A nanobody against a YkoF-family protein from Brockia lithotrophica

A lone tryptophan stands among the many charged side chains of a mostly helical site on the target, the thiamin/hydroxymethyl pyrimidine-binding YkoF putative domain-containing protein of Brockia lithotrophica. The structures and binding outcomes described here were all predicted by computer, and none was measured.

Target sequence, possibly one domain of the protein: MEISAQLQLYPLAEEDYGTVIWKAIDRLRAYEDRGLRVEVGPMSTLIAGEADLVWRAVRELFTFAAEGRRIVLVATMSNVCPKRA

Starting nanobody: QVQLVESGGGLVQAGGSLRLSCAASGFTSDRIIVYWYRQAPGKEREWVAAITLRKGSTRYADSVKGRFTISRDNAKNTVYLQMNSLKPEDTAVYYCNVVEFPDDEPAKDYWGQGTQVTVSA

The predicted pose of the binder on its target:
């Protein structure tokens, strides 16, 4: 089953937000070879792929981002995969 | 089983250059991202540069752009950080951080022991 997640990550520590965001995106892109679609937008990142892969990517993103810092992750999950803009 | 060895640190005058190496072995996947971090005394660990081993894509912190270059030699399983135009502010212990993305397991982080870089005025 193919699903999608629209992700917004909010590190609550103020230092170097861009570095945290880019490292998070790196972890998502590491799954592209397994069929994860990763589309980085100005305000959020869309991922889409096989359900188990998408859920694994979301869990690993949260675990990475939460280590040593306070974060909020907003994830919108759907079984309808948006077309590329 | 995974082993990371950093080398190439030392003492250098401002404006000088050093090349750090991160030799890595024991990985079971080529889905690997290598990061360089640094930590100055009394400061938090700071990201410096990144490279993906499969595609060779690179990224740099703003504080080092144009001065540092990360590269790889896949035949030797080694990642390099070429540091040029060094400043006293670059003084820190530099760490290699390797992240492996196995097929059936969560991503795994590995850290080296660090190598000291000291830049004198």
């Amino acid at each position: 089953m193919e699903i999608s997640a629209q992700l917004q990550l909010y590190p609550l520590a103020e230092e170097d937000y861009g570095t945290v965001i880019w490292k998070a995106i790196d972890r998502l892109r590491a799954y592209e070879d397994r069929g994860l679609r990763v589309e980085v937008g100005p305000m959020s990142t869309l991922i889409a792929g096989e359900a188990d892969l998408v859920w694994r990517a979301v869990r690993e993103l949260f675990t990475f981002a939460a280590e040593g810092r306070r974060i909020v992750l907003v994830a919108t999950m759907s079984n309808v995969c948006p077309k590329r803009a | 089983q995974v082993q990371l060895v950093e080398s190439g640190g030392g003492l250098v005058q401002a404006g000088g250059s050093l090349r750090l190496s991160c030799a890595a072995s024991g990985f079971t996947s080529d889905r690997i991202i290598v990061y360089w971090y640094r930590q100055a005394p009394g400061k938090e660990r700071e990201w410096v540069a990144a490279i993906t081993l499969r595609k060779g894509s690179t990224r740099y912190a703003d504080s080092v752009k144009g001065r540092f270059t990360i590269s790889r030699d896949n035949a030797k399983n080694t990642v390099y950080l070429q540091m040029n135009s060094l400043k006293p502010e670059d003084t820190a212990v530099y760490y290699c951080n390797v992240v492996e993305f196995p097929d059936d397991e969560p991503a795994k982080d590995y850290w080296g022991q660090g190598t000291q870089v000291t830049v004198s005025a």

Residues are numbered sequentially along each chain, without an antibody numbering scheme. Every mutation was made in the nanobody, on the running best. This was at first the starting design, which could not be placed reliably on the target.

1. The CDR3 mutations A107V and D109W were predicted to be harmful. They enlarged a small side chain and replaced an acid with an aromatic ring. Neither design had a dependable binding geometry, so contacts could not explain the decline, and the starting design was kept.

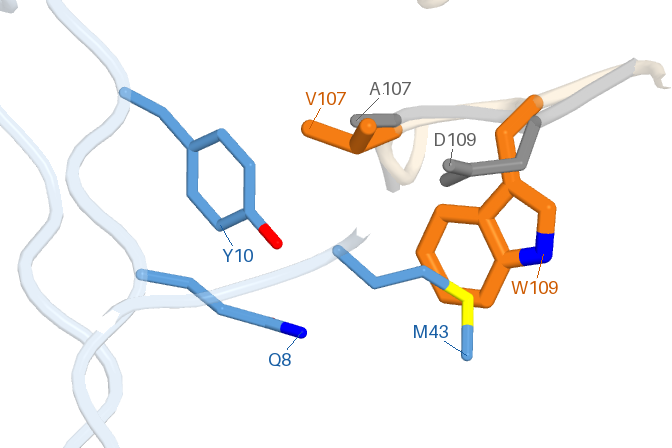
D109W and A107V near target Gln8, Tyr10 and Met43, with the old binder laid onto the new pose, old side chains gray, new ones orange and target residues blue. The close-ups each come from a single predicted structure, whose polar contacts are dashed; a bond that most other predictions lack is treated as absent in the text.

2. With F101I, P102I and D103E, all in CDR3, predicted affinity stayed about level. Two branched hydrocarbons and a longer acid left the nanobody's placement as uncertain as before. The mutations were not retained.

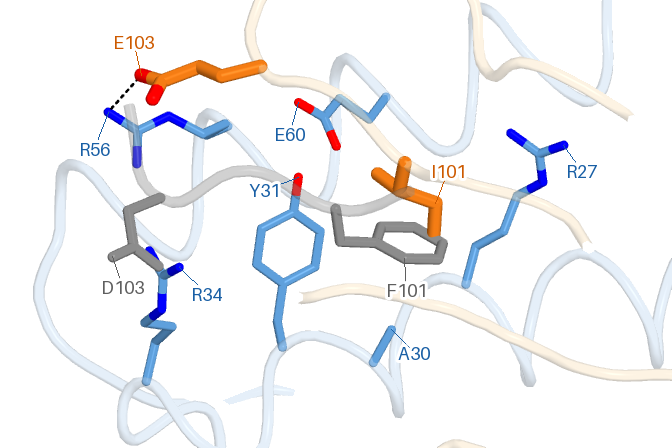
F101I and D103E with target Arg27, Tyr31, Arg34, Arg56 and Glu60.

3. T52I in CDR2 and F101L in CDR3 together outperformed the starting design in silico. A credible complex emerged, with binder Ile52 against target Asp26, Arg29 and Ala30, and binder Leu101 against target Arg27 and Tyr31. Aliphatic side chains plausibly suited this helix because even charged residues offer hydrocarbon stems to rest on. Neither mutation could be credited alone, and the pair became the running best.

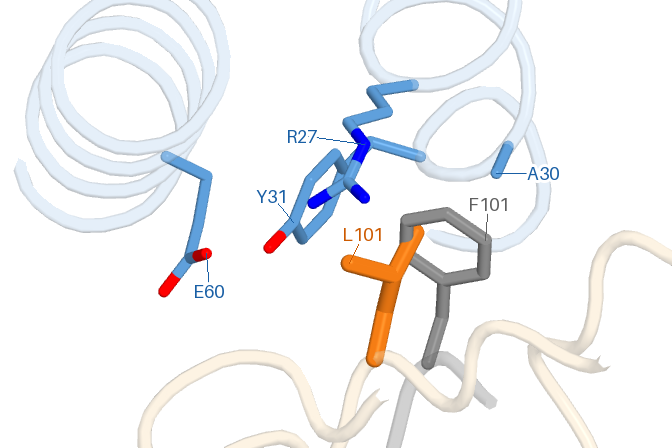
F101L with target Arg27, Ala30, Tyr31 and Glu60.

4. Predicted affinity fell sharply with I52R and R54Y in CDR2. Binder Ile52 had fitted against the target helix, and binder Arg54 had formed a salt bridge with target Asp33; the variant had no trustworthy placement. A long cation may have been ill suited to a nonpolar contact beside target Arg29, although the tyrosine could also have contributed. Both were discarded.

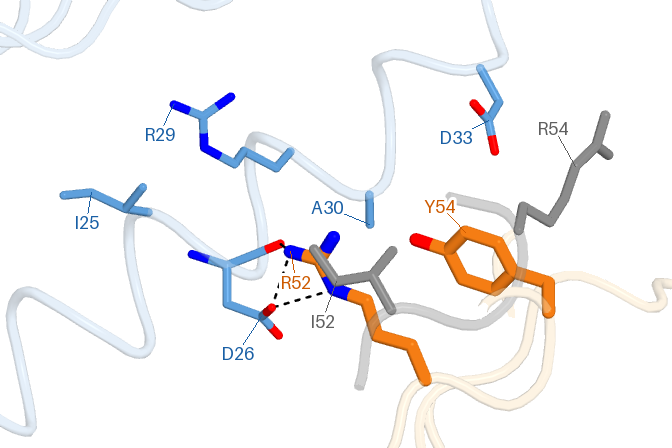
I52R and R54Y with target Asp26, Arg29, Ala30 and Asp33.

5. Y35R in CDR1, with R54Y and K55Q in CDR2, was expected to give a much weaker binder. Binder Tyr35 had lain against target Lys23 and Asp26, hydrogen-bonding to the latter, while binder Arg54 and Lys55 had paired with target Asp33 and Glu32. With the ring and both salt bridges removed at once, the complex became uncertain and no single cause could be assigned. The running best stood.

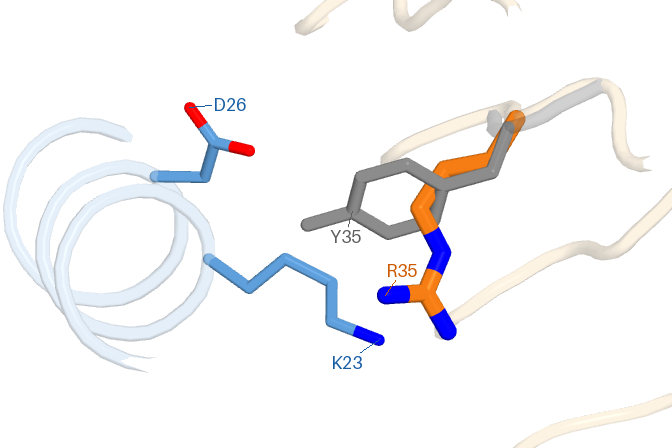
Y35R beside target Lys23 and Asp26, with the variant laid onto the earlier design's pose.

6. The combination of R31H and I33R in CDR1 with A107Y in CDR3 underperformed badly in silico. Binder Ile33 had covered target Asp26, Arg27 and Ala30, binder Arg31 had paired with target Asp33, and the backbone of binder Ala107 had hydrogen-bonded to target Glu60. No reliable arrangement remained, and the variant was dropped. Putting a positive charge at position 33, next to target Arg27, was one plausible cause.

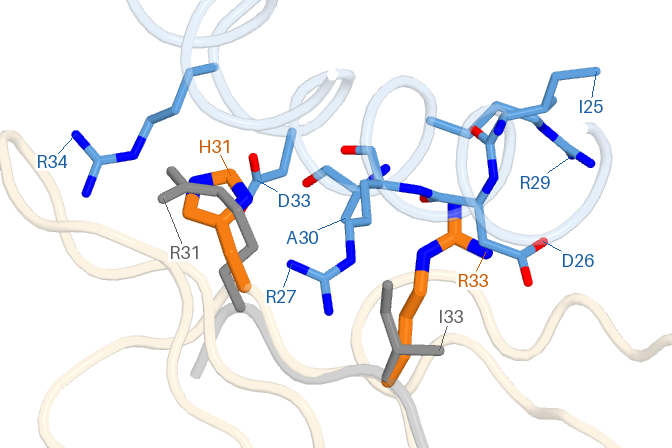
I33R and R31H near target Asp26, Arg27, Ala30, Asp33 and Arg34, with the variant laid onto the earlier design's pose.

7. I33Y and D103E were predicted to be very harmful. Binder Asp103 had made a salt bridge with target Arg34 and a backbone hydrogen bond to target Arg56, but the variant could not be positioned with confidence. Since glutamate preserved the charge, crowding by tyrosine where isoleucine had met the helix seemed the likelier explanation, though the longer acid was not cleared. Neither was kept.

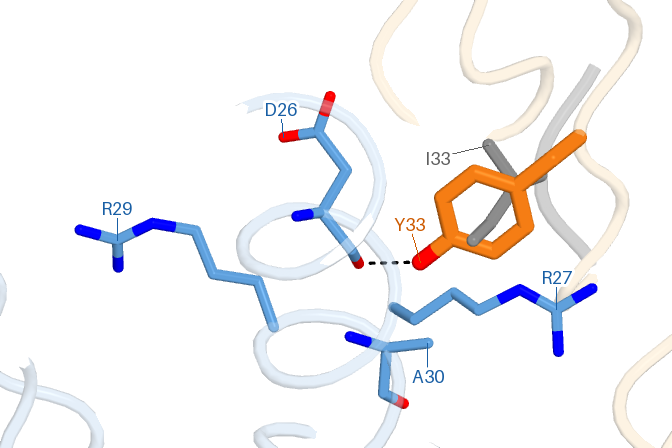
I33Y with target Asp26, Arg27, Arg29 and Ala30.

8. Predicted affinity rose with R31T in CDR1 and A107S in CDR3. Binder Arg31 had bridged to target Asp33 at the price of lying near the positive target Arg34; threonine instead hydrogen-bonded to that arginine and still touched target Ala30. Binder Ser107 offered a hydroxyl where alanine had reached target Glu60 through its backbone. A close approach between binder Asp30 and target Asp33 also disappeared. Relief of repulsion may have outweighed the lost salt bridge, and both mutations were carried forward.

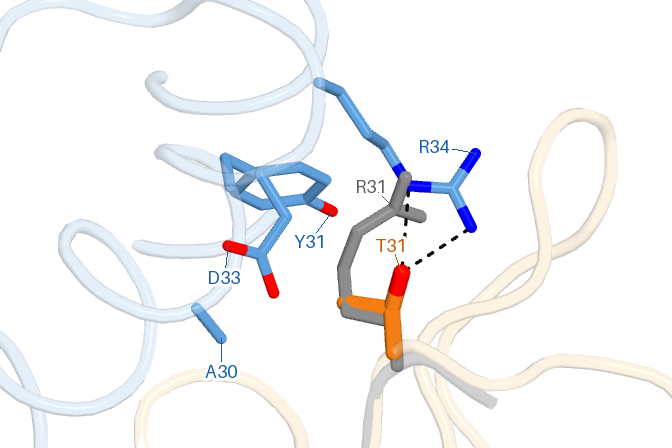
R31T with target Ala30, Tyr31, Asp33 and Arg34.

9. The CDR2 pair R54W and R59L made for a far weaker binder in prediction. Binder Arg59 had rested against target Trp22 while forming a salt bridge with target Asp26, and binder Arg54 had paired with target Asp33. The uncharged replacements left no well-defined complex and were rejected. Leucine could supply neither the charge nor the reach of arginine, but its effect was inseparable from that of the bulky tryptophan.

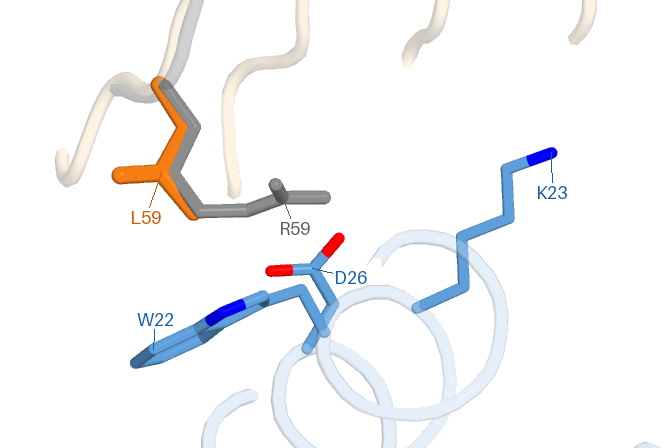
R59L near target Trp22, Lys23 and Asp26, with the variant laid onto the earlier design's pose.

10. S29L in CDR1, combined with L101K and S107A in CDR3, lowered predicted affinity steeply. Binder Ser29 had only grazed target Arg34, while binder Leu101 and Ser107 had both met target Glu60. Although lysine might have paired with that acid, the model found no convincing placement. Alanine at 107 had been tolerated earlier, so suspicion fell mainly on the charge at 101 or the bulk at 29. The running best was unchanged.

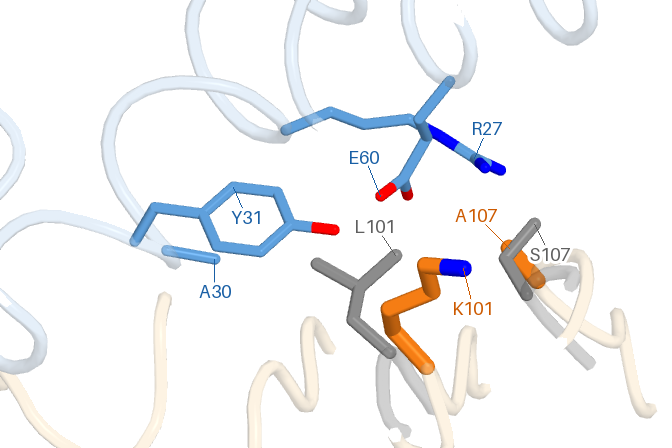
L101K and S107A with target Arg27, Ala30, Tyr31 and Glu60.

11. The variant carrying D104F and S107K in CDR3 underperformed by a wide margin in silico. Binder Asp104 had formed a salt bridge with target Arg56, which phenylalanine merely brushed. Binder Lys107 gave up the serine's hydrogen bond to target Glu60 and reached target Glu67 instead, while binder Leu101 gained contact with target Arg27. The new contacts apparently did not repay the losses, and the pair was set aside.

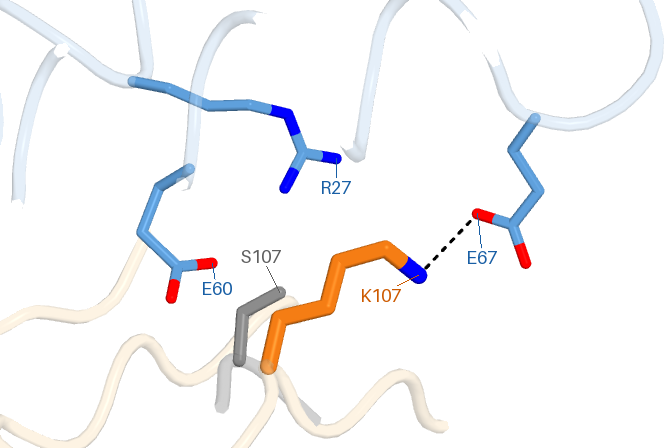
S107K with target Arg27, Glu60 and Glu67.

12. R54G and K55T in CDR2 were predicted to be helpful. Both binder salt bridges, to target Asp33 and Glu32, were lost: Gly54 scarcely reached Asp33, and Thr55 leaned against it. Binder Thr31 gained contact with target Tyr31. The contacts did not readily explain the gain, though smaller residues may have let the loop settle. The bridges thus appeared dispensable, suggesting that earlier losses involving position 54 arose from aromatic bulk or the accompanying mutations. This variant became the running best.

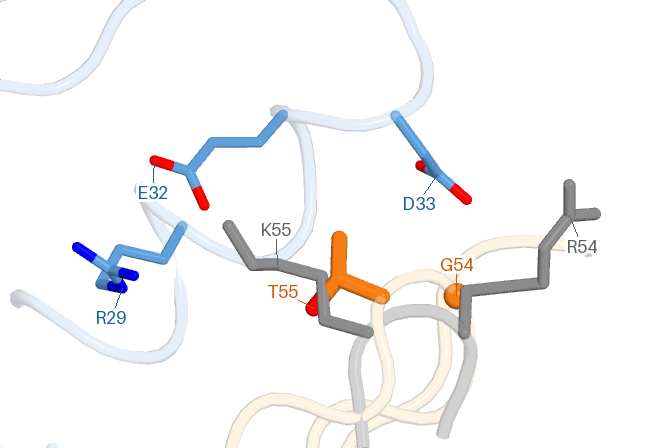
K55T and R54G with target Arg29, Glu32 and Asp33.

13. Predicted affinity fell with E105Q and S107R in CDR3. Binder position 105 made no lasting target contact in either form. Binder Ser107, by now hydrogen-bonded to both target Arg27 and Glu60, gave way to an arginine that bridged to target Glu60 and Glu67 and met Thr63 and Phe64. Binder Tyr35, Val99 and Leu101 also gained contacts with target Arg27. However, the new arginine lay close to that same positive residue, and repulsion may have offset the richer interface. Serine was retained, as was Glu105.

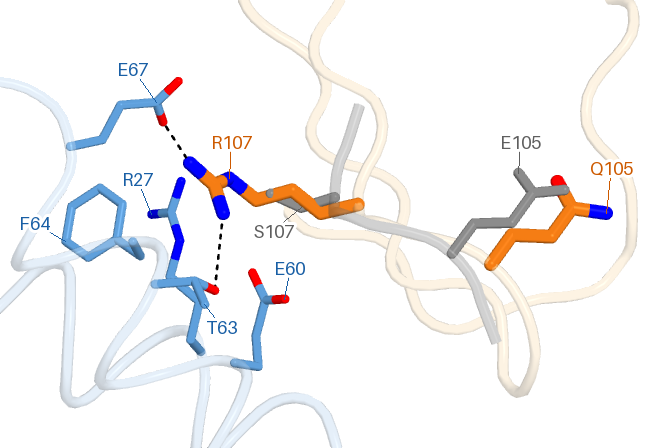
S107R and E105Q with target Arg27, Glu60, Thr63, Phe64 and Glu67.

14. Y35P in CDR1 and I52F in CDR2 were predicted to be severely harmful. Both original residues had touched target Asp26, and without them the nanobody had no secure position. Proline removed the tyrosine's ring and hydroxyl and may have disturbed the underlying strand, while phenylalanine may have been too large for the isoleucine's place. Neither went forward.

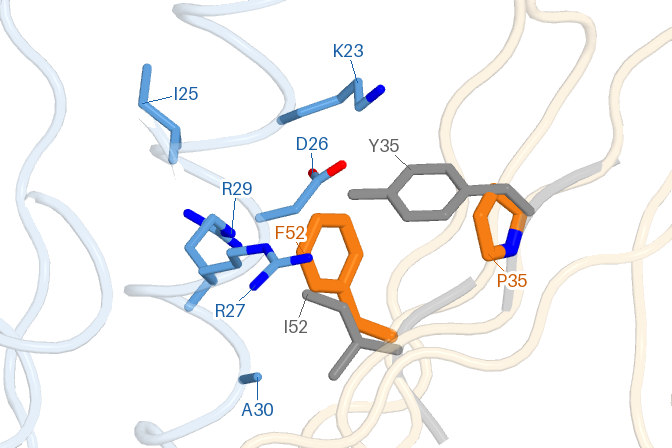
I52F and Y35P near target Lys23, Asp26, Arg29 and Ala30, with the variant laid onto the earlier design's pose.

15. T31A in CDR1, paired with S107R, was expected to yield a markedly weaker binder. Binder Ala31 kept contact with target Ala30 but lost target Tyr31 and the hydrogen bond to target Arg34, which binder Ser29 took up. Binder Arg107 again bridged to target Glu60 and Glu67 while approaching target Arg27. The larger decline than in round 13 suggested that the threonine mattered, and the variant was not adopted.

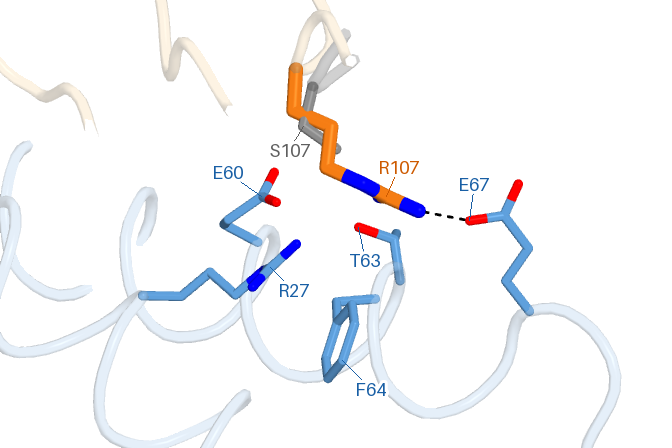
S107R with target Arg27, Glu60, Phe64 and Glu67.

16. Together, I32K in CDR1, S57R in CDR2 and D109E in CDR3 outperformed the running best in silico. Binder Lys32 touched target Ala30, where isoleucine had made no persistent contact. Binder Ser57 had only skimmed target Arg29; arginine lay along it, despite their like charges, and formed a salt bridge with target Glu32. Binder Glu109, one methylene longer than aspartate, turned a marginal contact with target Arg27 into a salt bridge. Binder Val99 also met Arg27, while binder Thr31 lost its contacts with target Tyr31 and Arg34. Added reach probably helped, and all three were kept.

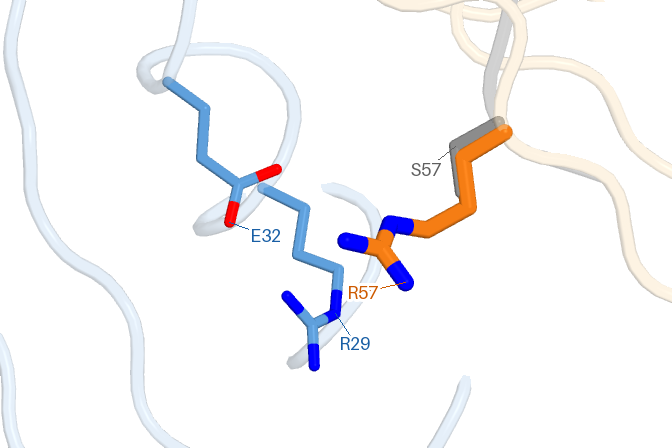
S57R with target Arg29 and Glu32.

17. R57K in CDR2 and D104E in CDR3 were predicted to be harmless, with no clear benefit. Binder Lys57 preserved the salt bridge to target Glu32 and stayed near target Arg29, though no longer lying against it. Binder position 104 lost its faint contact with target Arg56, and binder Ile52 lost contact with target Asp26. Charge at 57 seemed to matter more than exact shape. The running best was left as it was.

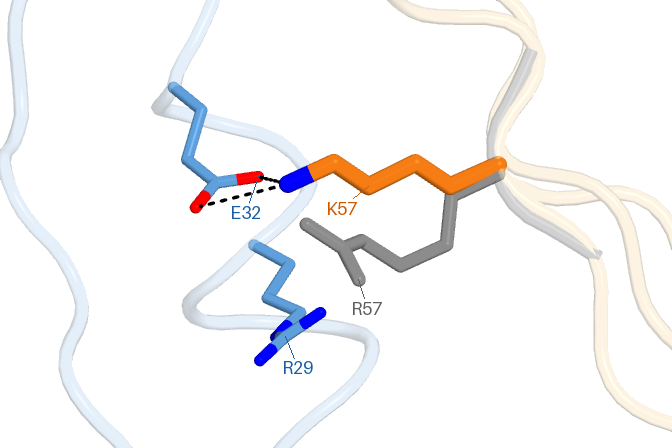
R57K with target Arg29 and Glu32.

18. With I33W in CDR1 and D103Q in CDR3, predicted affinity dropped heavily. Binder Ile33 had sat against target Asp26, Arg27 and Ala30, and binder Asp103 had bridged to both target Arg34 and Arg56. The variant, which lacked a reliable placement, was discarded. Tryptophan probably crowded the helix and neutral glutamine could not form salt bridges, so either might have been responsible.

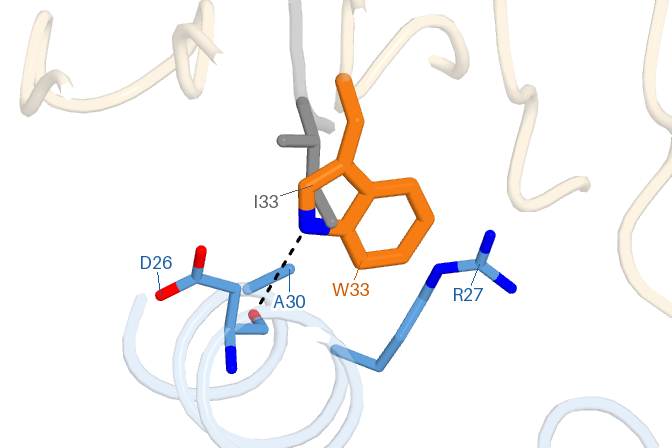
I33W with target Asp26, Arg27 and Ala30.

The best design overall came from round 16 and carried R31T, I32K, T52I, R54G, K55T, S57R, F101L, A107S and D109E. It had a confidently modelled interface and was expected to be a far stronger binder than the starting nanobody.

Final sequence: QVQLVESGGGLVQAGGSLRLSCAASGFTSDTKIVYWYRQAPGKEREWVAAIILGTGRTRYADSVKGRFTISRDNAKNTVYLQMNSLKPEDTAVYYCNVVELPDDEPSKEYWGQGTQVTVSA

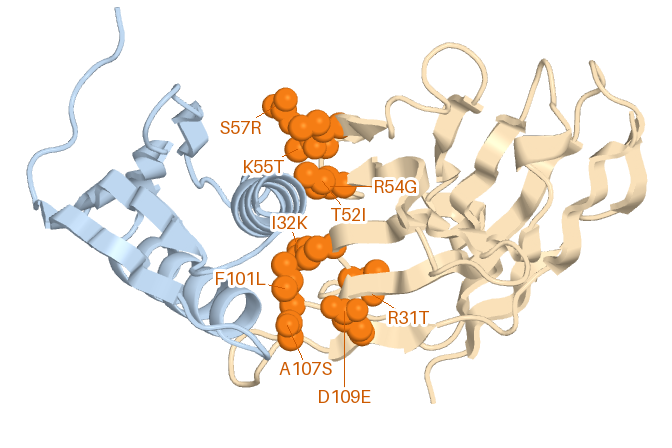
The whole final complex, with the target pale blue, the binder pale orange and side chains that differ from the start as orange spheres.

Because mutations always came in groups, the preferences of single positions remain inferences. The predictions favored medium-sized aliphatic side chains against the target helix: binder Ile33 and Ile52 around target Asp26 and Ala30, Val99 against target Arg27, and Leu101 against target Tyr31 and Glu60. Binder Tyr35 added a ring beside target Lys23 and a hydrogen bond to Asp26, and framework Tyr37 hydrogen-bonded to Lys23.

Around this core, the predictions favored matched charges: binder Arg59 at target Trp22 and Asp26, arginine or lysine at binder 57 for target Glu32, binder Asp103 between target Arg34 and Arg56, and binder Glu109 for target Arg27. Small residues were preferred at binder 31, 54 and 55, and serine at 107, where it could hydrogen-bond to oppositely charged target Arg27 and Glu60.

The predictions argued against aromatic or positive replacements at binder 33 and 52, long cations at 101 and 107, and giving up binder Tyr35, Arg59 or Asp103. On this heavily charged surface, an extra salt bridge was no guarantee of higher predicted affinity.